Designing a nanobody against a bacterial DUF7716 protein

The target was a bacterial protein containing DUF7716, a domain of unknown function, and the sequence used may be just one domain of it.

Target sequence: MNSANFKHKIYLIEDFIQLVKQKIERSEKYDPTFFYAIYTKEDSLFLGQKILISNTVSVSDDDSEIYPEDVIAHRFSYSCSDENIQDVIDLAIQQKPNATDGELVHALNHYLEKDNFLDLN

The binder was a nanobody of 120 residues, a single antibody domain with three variable loops (CDR1, CDR2 and CDR3) on a framework.

Starting sequence: QVQLQESGGGLVQPGGSLRLSCAASGSISSNAIMGWYRQAPGKQREQVATILNEVLTNYADSVKGRFTISRDNAKNTVYLQMNSLKPEDTAVYYCNANQLSPDEEIEDSWGQGTQVTVSS

Folding the sequences together gives this model.
């Protein structure tokens, strides 16, 4: 049974990164129930940070952004997309299979700030 | 320390109904994200339904239209009404509560589970 069992939960960022490394938070085939975004209470990412994993931000007919209700209720803010963390982590692990969680968070911050990928080598 | 106890499981025929209950003991926030998960033999645990603030619900596609999650904050209890049950709904059903404590620590609490068996 194909189910998105990781959303609507608060994680430590490093614990969620373990899910991303194992690719268990995504589907090999197209399945919108696996689409998610990362929400934080801080402007940058760091180890030990609490993050909320929830649905993507929607855009209404009048171009207003619609945030998931759990995000609003817990007062989190948008940080990055599922594709952002997936692409960064996949590339980082390909470059350095034993990259630490600190290196992975650094790579993700670099990508979000510079709009390109960090070279861990 | 939050403890969760499920009840209401059992044996039911296909097309039947069951209502699961999960009673929470201890301090639990009205903003806790509560949910039901299930694990069938030989499969990974999967999210069935979540609820926030008695109103904000989310369901697995496989149960939409058949299952209803609800929450009574006054009783510290969450429910799962399961209708039109199918053999593939056979699993151990677990209650979960996920919240930030006042000290901003993550509290992720699980019940011990209740068996649901759908068999002709």
């Amino acid at each position: 049974m194909n189910s998105a069992n990781f959303k609507h939960k608060i994680y430590l960022i490093e614990d969620f990164i373990q899910l991303v490394k194992q690719k268990i938070e995504r589907s090999e085939k197209y399945d919108p129930t696996f689409f998610y975004a990362i929400y934080t209470k801080e402007d940058s990412l760091f180890l030990g940070q609490k993050i909320l994993i929830s649905n993507t931000v929607s855009v209404s007919d009048d171009d207003s952004e619609i945030y998931p209700e759990d995000v609003i209720a817990h007062r989190f803010s948008y940080s990055c997309s599922d594709e952002n963390i997936q692409d960064v982590i996949d590339l980082a692990i390909q470059q350095k299979p034993n990259a630490t969680d600190g290196e992975l968070v650094h790579a993700l911050n670099h990508y979000l700030e510079k709009d390109n990928f960090l070279d861990l080598n | 320390q939050v403890q969760l106890q499920e009840s209401g499981g059992g044996l039911v025929q296909p097309g039947g109904s069951l209502r699961l209950s999960c009673a929470a003991s201890g301090s639990i926030s009205s903003n806790a994200i509560m949910g039901w998960y299930r694990q069938a033999p030989g499969k990974q645990r999967e999210q069935v339904a979540t609820i926030l603030n008695e109103v904000l619900t989310n369901y697995a596609d496989s149960v939409k239209g058949r299952f209803t999650i609800s929450r009574d904050n006054a009783k510290n209890t969450v429910y799962l009404q399961m209708n039109s049950l199918k053999p593939e709904d056979t699993a151990v059903y677990y209650c979960n509560a996920n919240q930030l404590s006042p000290d901003e620590e993550i509290e992720d609490s699980w019940g011990q589970g209740t068996q649901v068996t759908v068999s002709s």

The site on the target took in a loop from S3 to K7, strand residues H8 to L12 and K50, and the helical residues T33, E69, D70, A73 and H74. Numbering runs straight along each chain and follows no antibody scheme.

Every structure and binding verdict here was computed, and none was measured. A script chose the mutations, all of them in the nanobody, and each candidate was built on the running best and compared with it. The starting design, which had no reliably modelled binding position, was the first running best.

1. The first candidate carried L52->I/N58->D in CDR2, and it underperformed in silico. One mutation moved a branch point in a hydrophobic side chain, and the other turned a neutral amide into a negative charge. Neither this candidate nor the start settled convincingly on the target, so there were no contacts to explain the difference.

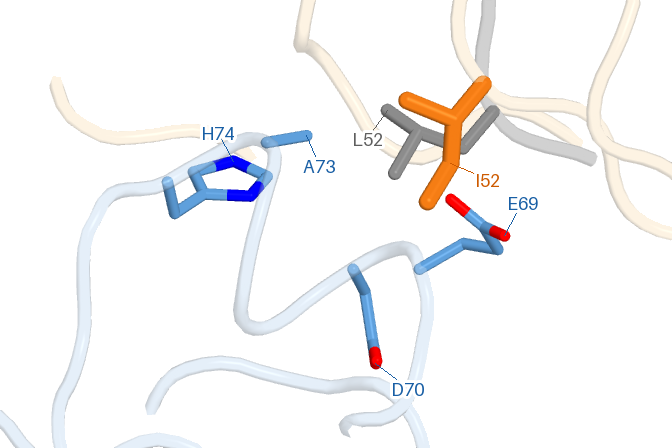
Binder mutation L52->I beside target E69, D70, A73 and H74, with the old side chain in gray, the new one in orange and the target's residues in blue. Here and below, any dashes link polar atoms that lie close in one sampled model; some don't hold up in repeat predictions, and the text doesn't count them.

2. With L100->D/D108->T in CDR3, predicted binding was reduced. The pair put an acid in place of a leucine and removed another acid farther along the loop. The placement on the target remained uncertain, and the starting design stayed the running best.

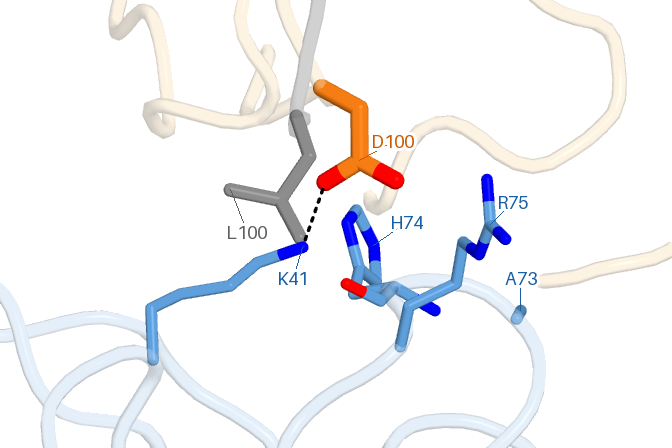
Binder mutation L100->D with target K41, A73, H74 and R75, the old binder laid onto the new pose.

3. N53->L/L100->A was expected to be a weaker binder. CDR2 gained a hydrophobic side chain while CDR3 had one cut back to a methyl group. Again there was no trustworthy complex from which to read a cause, and both mutations were dropped.

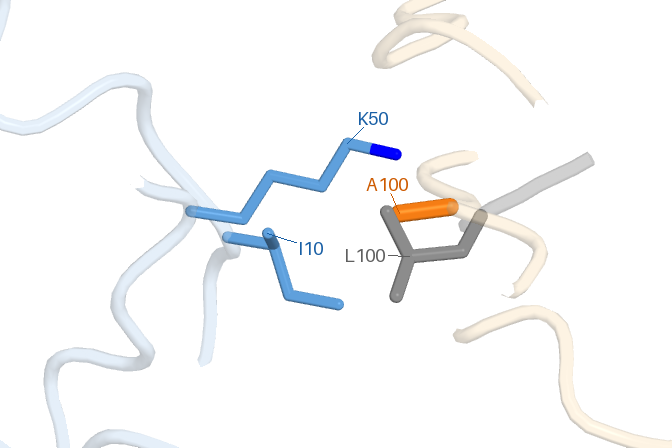
Binder mutation L100->A with target I10 and K50.

4. The single CDR3 mutation I106->L outperformed the start in silico. The nanobody now had a credible position, with its L106 resting against target I10, Y11, L12 and K50. Leucine and isoleucine are the same size, but leucine branches one carbon farther from the backbone, which may have suited this largely hydrophobic stretch of strand. This candidate became the running best.

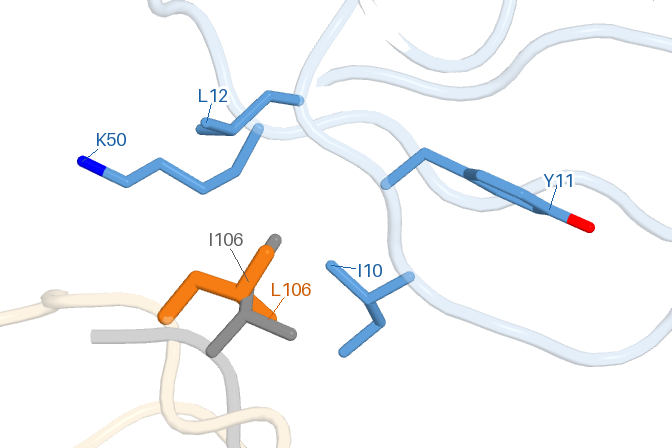
Binder mutation I106->L with target I10, Y11, L12 and K50.

5. Next came N31->E/L56->I, in CDR1 and CDR2, and predicted binding was improved. Binder residue 31 kept its backbone hydrogen bond to target H74 and, as a glutamate, added a salt bridge to target R75. Binder I56 lay against target E69, as the leucine had. Elsewhere, binder I33 lost its packing on target H8, binder L100 left target F76, and binder E104 gave up a salt bridge to target K41. The new charge pair may have helped, but neither mutation was tested alone. Both were carried forward.

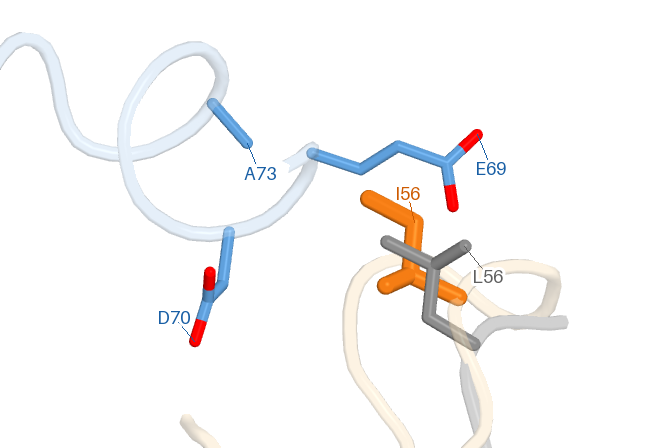
Binder mutation L56->I with target E69, D70 and A73.

6. For L52->I/E104->V, in CDR2 and CDR3, predicted binding was weaker. Binder residue 52 still sat against target D70 and H74, and binder residue 104 still made its backbone hydrogen bond to target K50, so the contacts did not account for the drop. Losing a negative charge near a lysine was one possible cost, and a subtly poorer fit at 52 another. Neither mutation was kept.

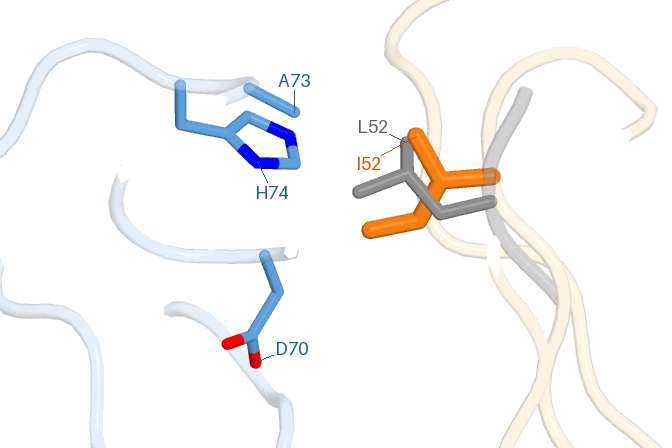
Binder mutation L52->I with target D70, A73 and H74.

7. L106->F, in CDR3, underperformed the running best in silico. By this point binder L106 was touching only target I10 and Y11, whereas the phenylalanine also reached target L12 and K50. Touching more residues did not mean fitting better. Since isoleucine had also fared worse than leucine here, the position seemed to depend on shape as well as hydrophobicity. The leucine stayed.

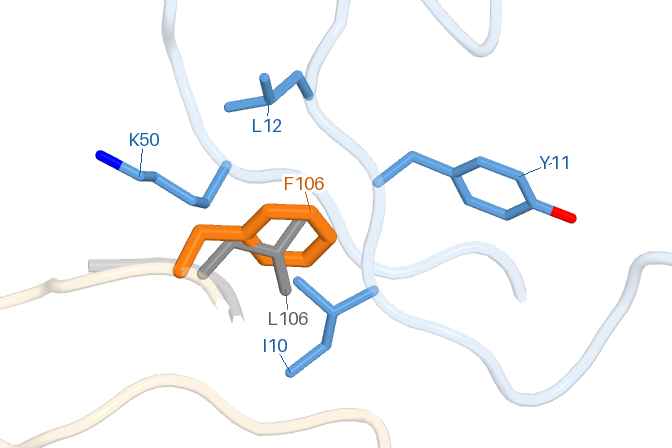
Binder mutation L106->F with target I10, Y11, L12 and K50.

8. The candidate with L52->Y/L100->F was expected to be a much weaker binder. In the running best, CDR2's L52 lay on target D70 and H74, and CDR3's L100 on target I10 and K50. With aromatic rings at both positions, the nanobody could no longer be placed reliably. Crowding was a plausible cause, though either ring or both could have been responsible, and the pair was discarded.

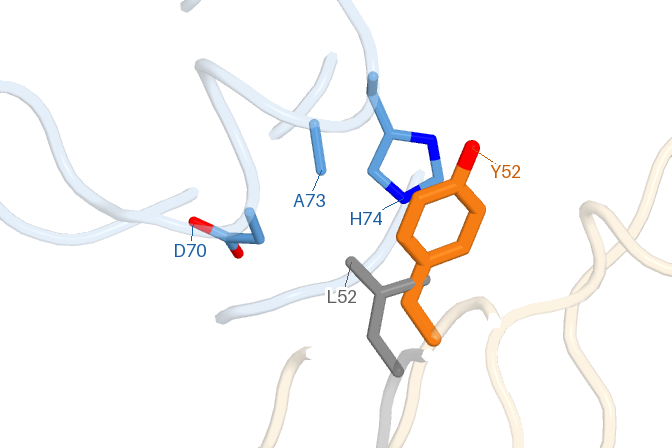
Binder mutation L52->Y with target D70, A73 and H74.

9. T50->N, in CDR2, reduced predicted binding. The binder's threonine had only grazed target H8, while the asparagine formed a hydrogen bond to that residue's backbone. A polar group gives up bonds to water when it enters an interface, so the new bond may not have repaid that cost. The threonine was retained.

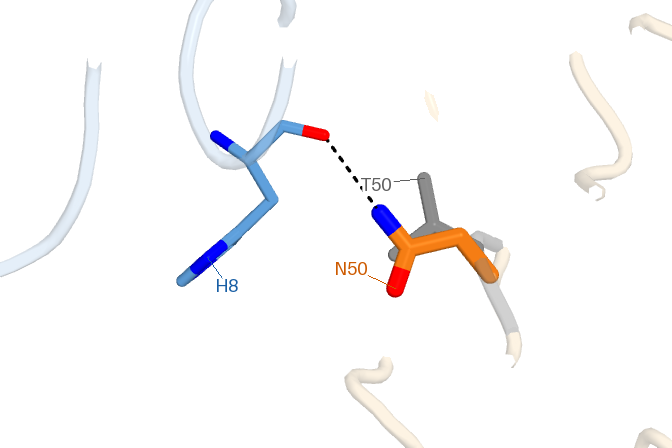
Binder mutation T50->N with target H8.

10. With I33->T/S101->T, in CDR1 and CDR3, predicted binding was stronger. Binder I33 had packed against target I10 and H74, but the smaller, more polar threonine only brushed target H8 and H74. Binder residue 101 made no lasting contact before or after, and binder E31 lost its backbone hydrogen bond to target H74. The contacts therefore offered no clear reason for the gain, although less bulk at 33 might have let its neighbors settle. Both threonines joined the running best.

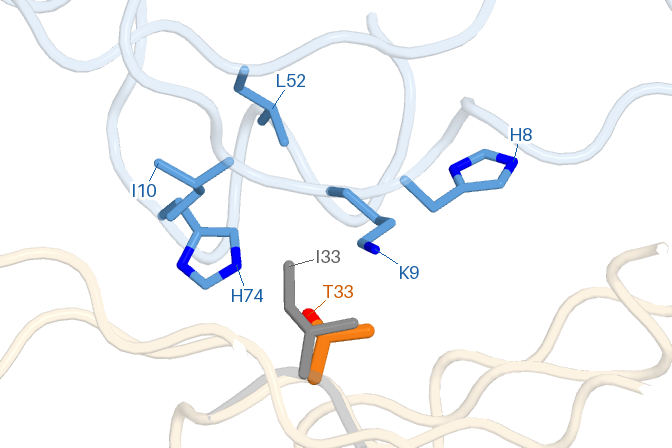
Binder mutation I33->T with target H8, K9, I10, L52 and H74.

11. E31->P/N98->Y, in CDR1 and CDR3, underperformed by a wide margin in silico. Binder E31 had by then been making only a glancing contact with target H74. Binder N98 had been more involved, lying against target K9 and I10 and hydrogen bonding to the backbone of I10. The candidate had no dependable binding position. Tyrosine may have been too large to stand in for the small amide, and proline may have distorted CDR1. Neither was adopted.

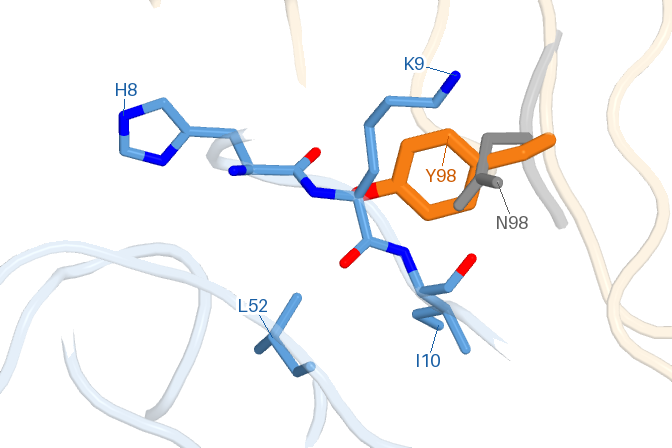
Binder mutation N98->Y with target H8, K9, I10 and L52, the variant laid onto the earlier design's pose.

12. On its own, L100->V in CDR3 improved predicted binding. The valine covered target I10 and K50 just as the leucine had, and binder L106 regained its contact with target L12. A side chain shorter by one carbon may have let the loop sit closer to the strand. Aspartate, alanine and phenylalanine at 100 had all appeared in poorer candidates, consistent with a preference for a modest branched hydrophobe, though each had come with a second mutation. The valine was carried forward.

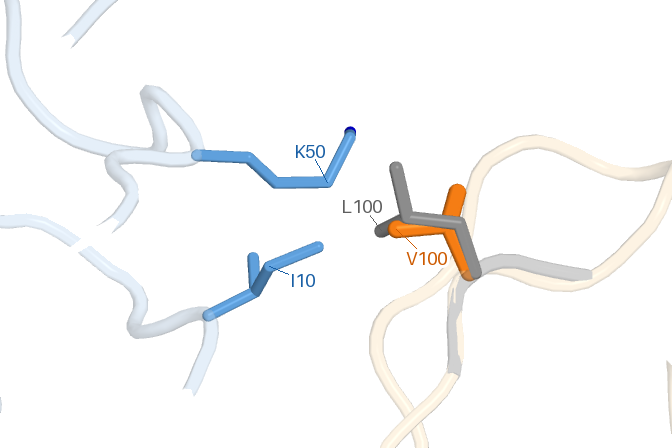
Binder mutation L100->V with target I10 and K50.

13. N53->H/E104->D, in CDR2 and CDR3, left predicted binding essentially unchanged. Binder H53 leaned on target A73, which the asparagine had hardly reached. Binder D104 kept the backbone hydrogen bond to target K50 and added a salt bridge to it. These additions brought no net benefit, perhaps because water competes well for exposed charges, and the running best stayed as it was.

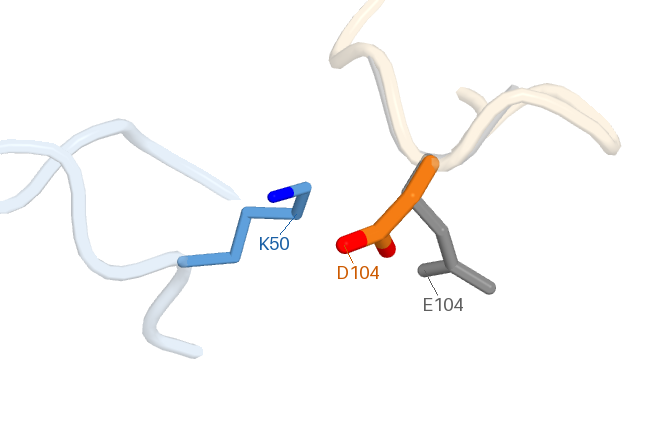
Binder mutation E104->D with target K50.

14. For T33->L/N98->Q, in CDR1 and CDR3, predicted binding was far weaker. Binder T33 had been in light contact with target H8 and H74, while binder N98 lay on target K9 and bonded to the backbone of target I10. After the mutations, no convincing complex remained. Glutamine carries asparagine's amide one carbon farther out, possibly too far for that bond, but the bulkier leucine could also have interfered. Both were left behind.

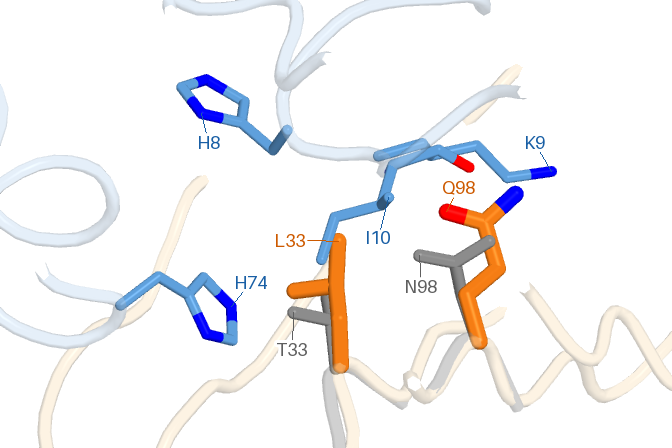
Binder mutations N98->Q and T33->L with target H8, K9, I10 and H74, the variant laid onto the earlier design's pose.

15. With E31->Q in CDR1, predicted binding was about the same. The binder's glutamate had skimmed target H74, and the glutamine skimmed target A73 and H74. Removing the charge made little difference, suggesting that the earlier salt bridge to target R75 was not something this design relied on. The glutamate remained.

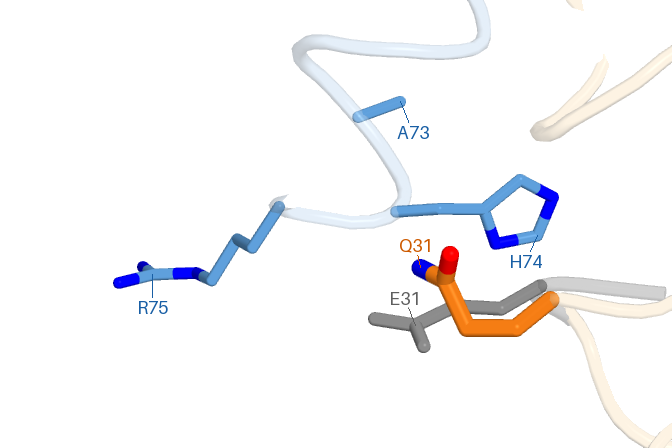
Binder mutation E31->Q with target A73, H74 and R75.

The best design overall was candidate 12, carrying N31->E/I33->T/L56->I/L100->V/S101->T/I106->L. It was expected to be a far stronger binder than the start, and its interface was modelled with confidence.

Final sequence: QVQLQESGGGLVQPGGSLRLSCAASGSISSEATMGWYRQAPGKQREQVATILNEVITNYADSVKGRFTISRDNAKNTVYLQMNSLKPEDTAVYYCNANQVTPDEELEDSWGQGTQVTVSS

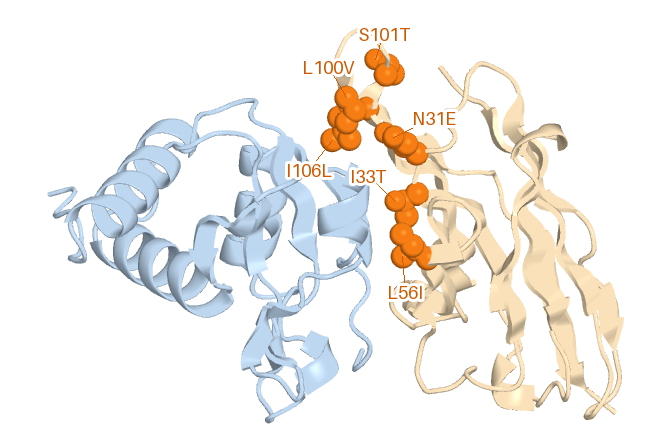
The whole final complex, with the target in pale blue, the binder in pale orange and the side chains that differ from the start as orange spheres.

On this target, the predictions favored a CDR3 fitted closely to the strand from K9 to L12 and to K50. The best-supported choices were leucine at binder position 106, against target I10, Y11 and L12, and valine at 100, against target I10 and K50. Around them, binder N98 bonded to the backbone of target I10, binder D108 formed a salt bridge with target K9, and the backbone of binder E104 bonded to target K50. A small amide at 98 and acids at 104 and 108 looked worth keeping, though none was tested alone.

CDR2 covered the helix, with the aliphatic L52 on target D70 and H74 and I56 on target E69, while its N58 hydrogen bonded to target H8. The framework held the target's N-terminal loop: the backbone of binder R45 bonded to target N5, binder E46 lay on target S3, and binder Q47 touched target N5 and bonded to the backbone of target K7.

The predictions argued against phenylalanine or isoleucine at binder position 106 and asparagine at 50. On the weaker evidence of paired mutations, they also disfavored aromatic rings at 52 and 100, anything longer than asparagine at 98, and more bulk than threonine at 33. Overall they favored moderately sized side chains of the right shape, and an extra contact or charge pair was no guarantee of stronger predicted binding.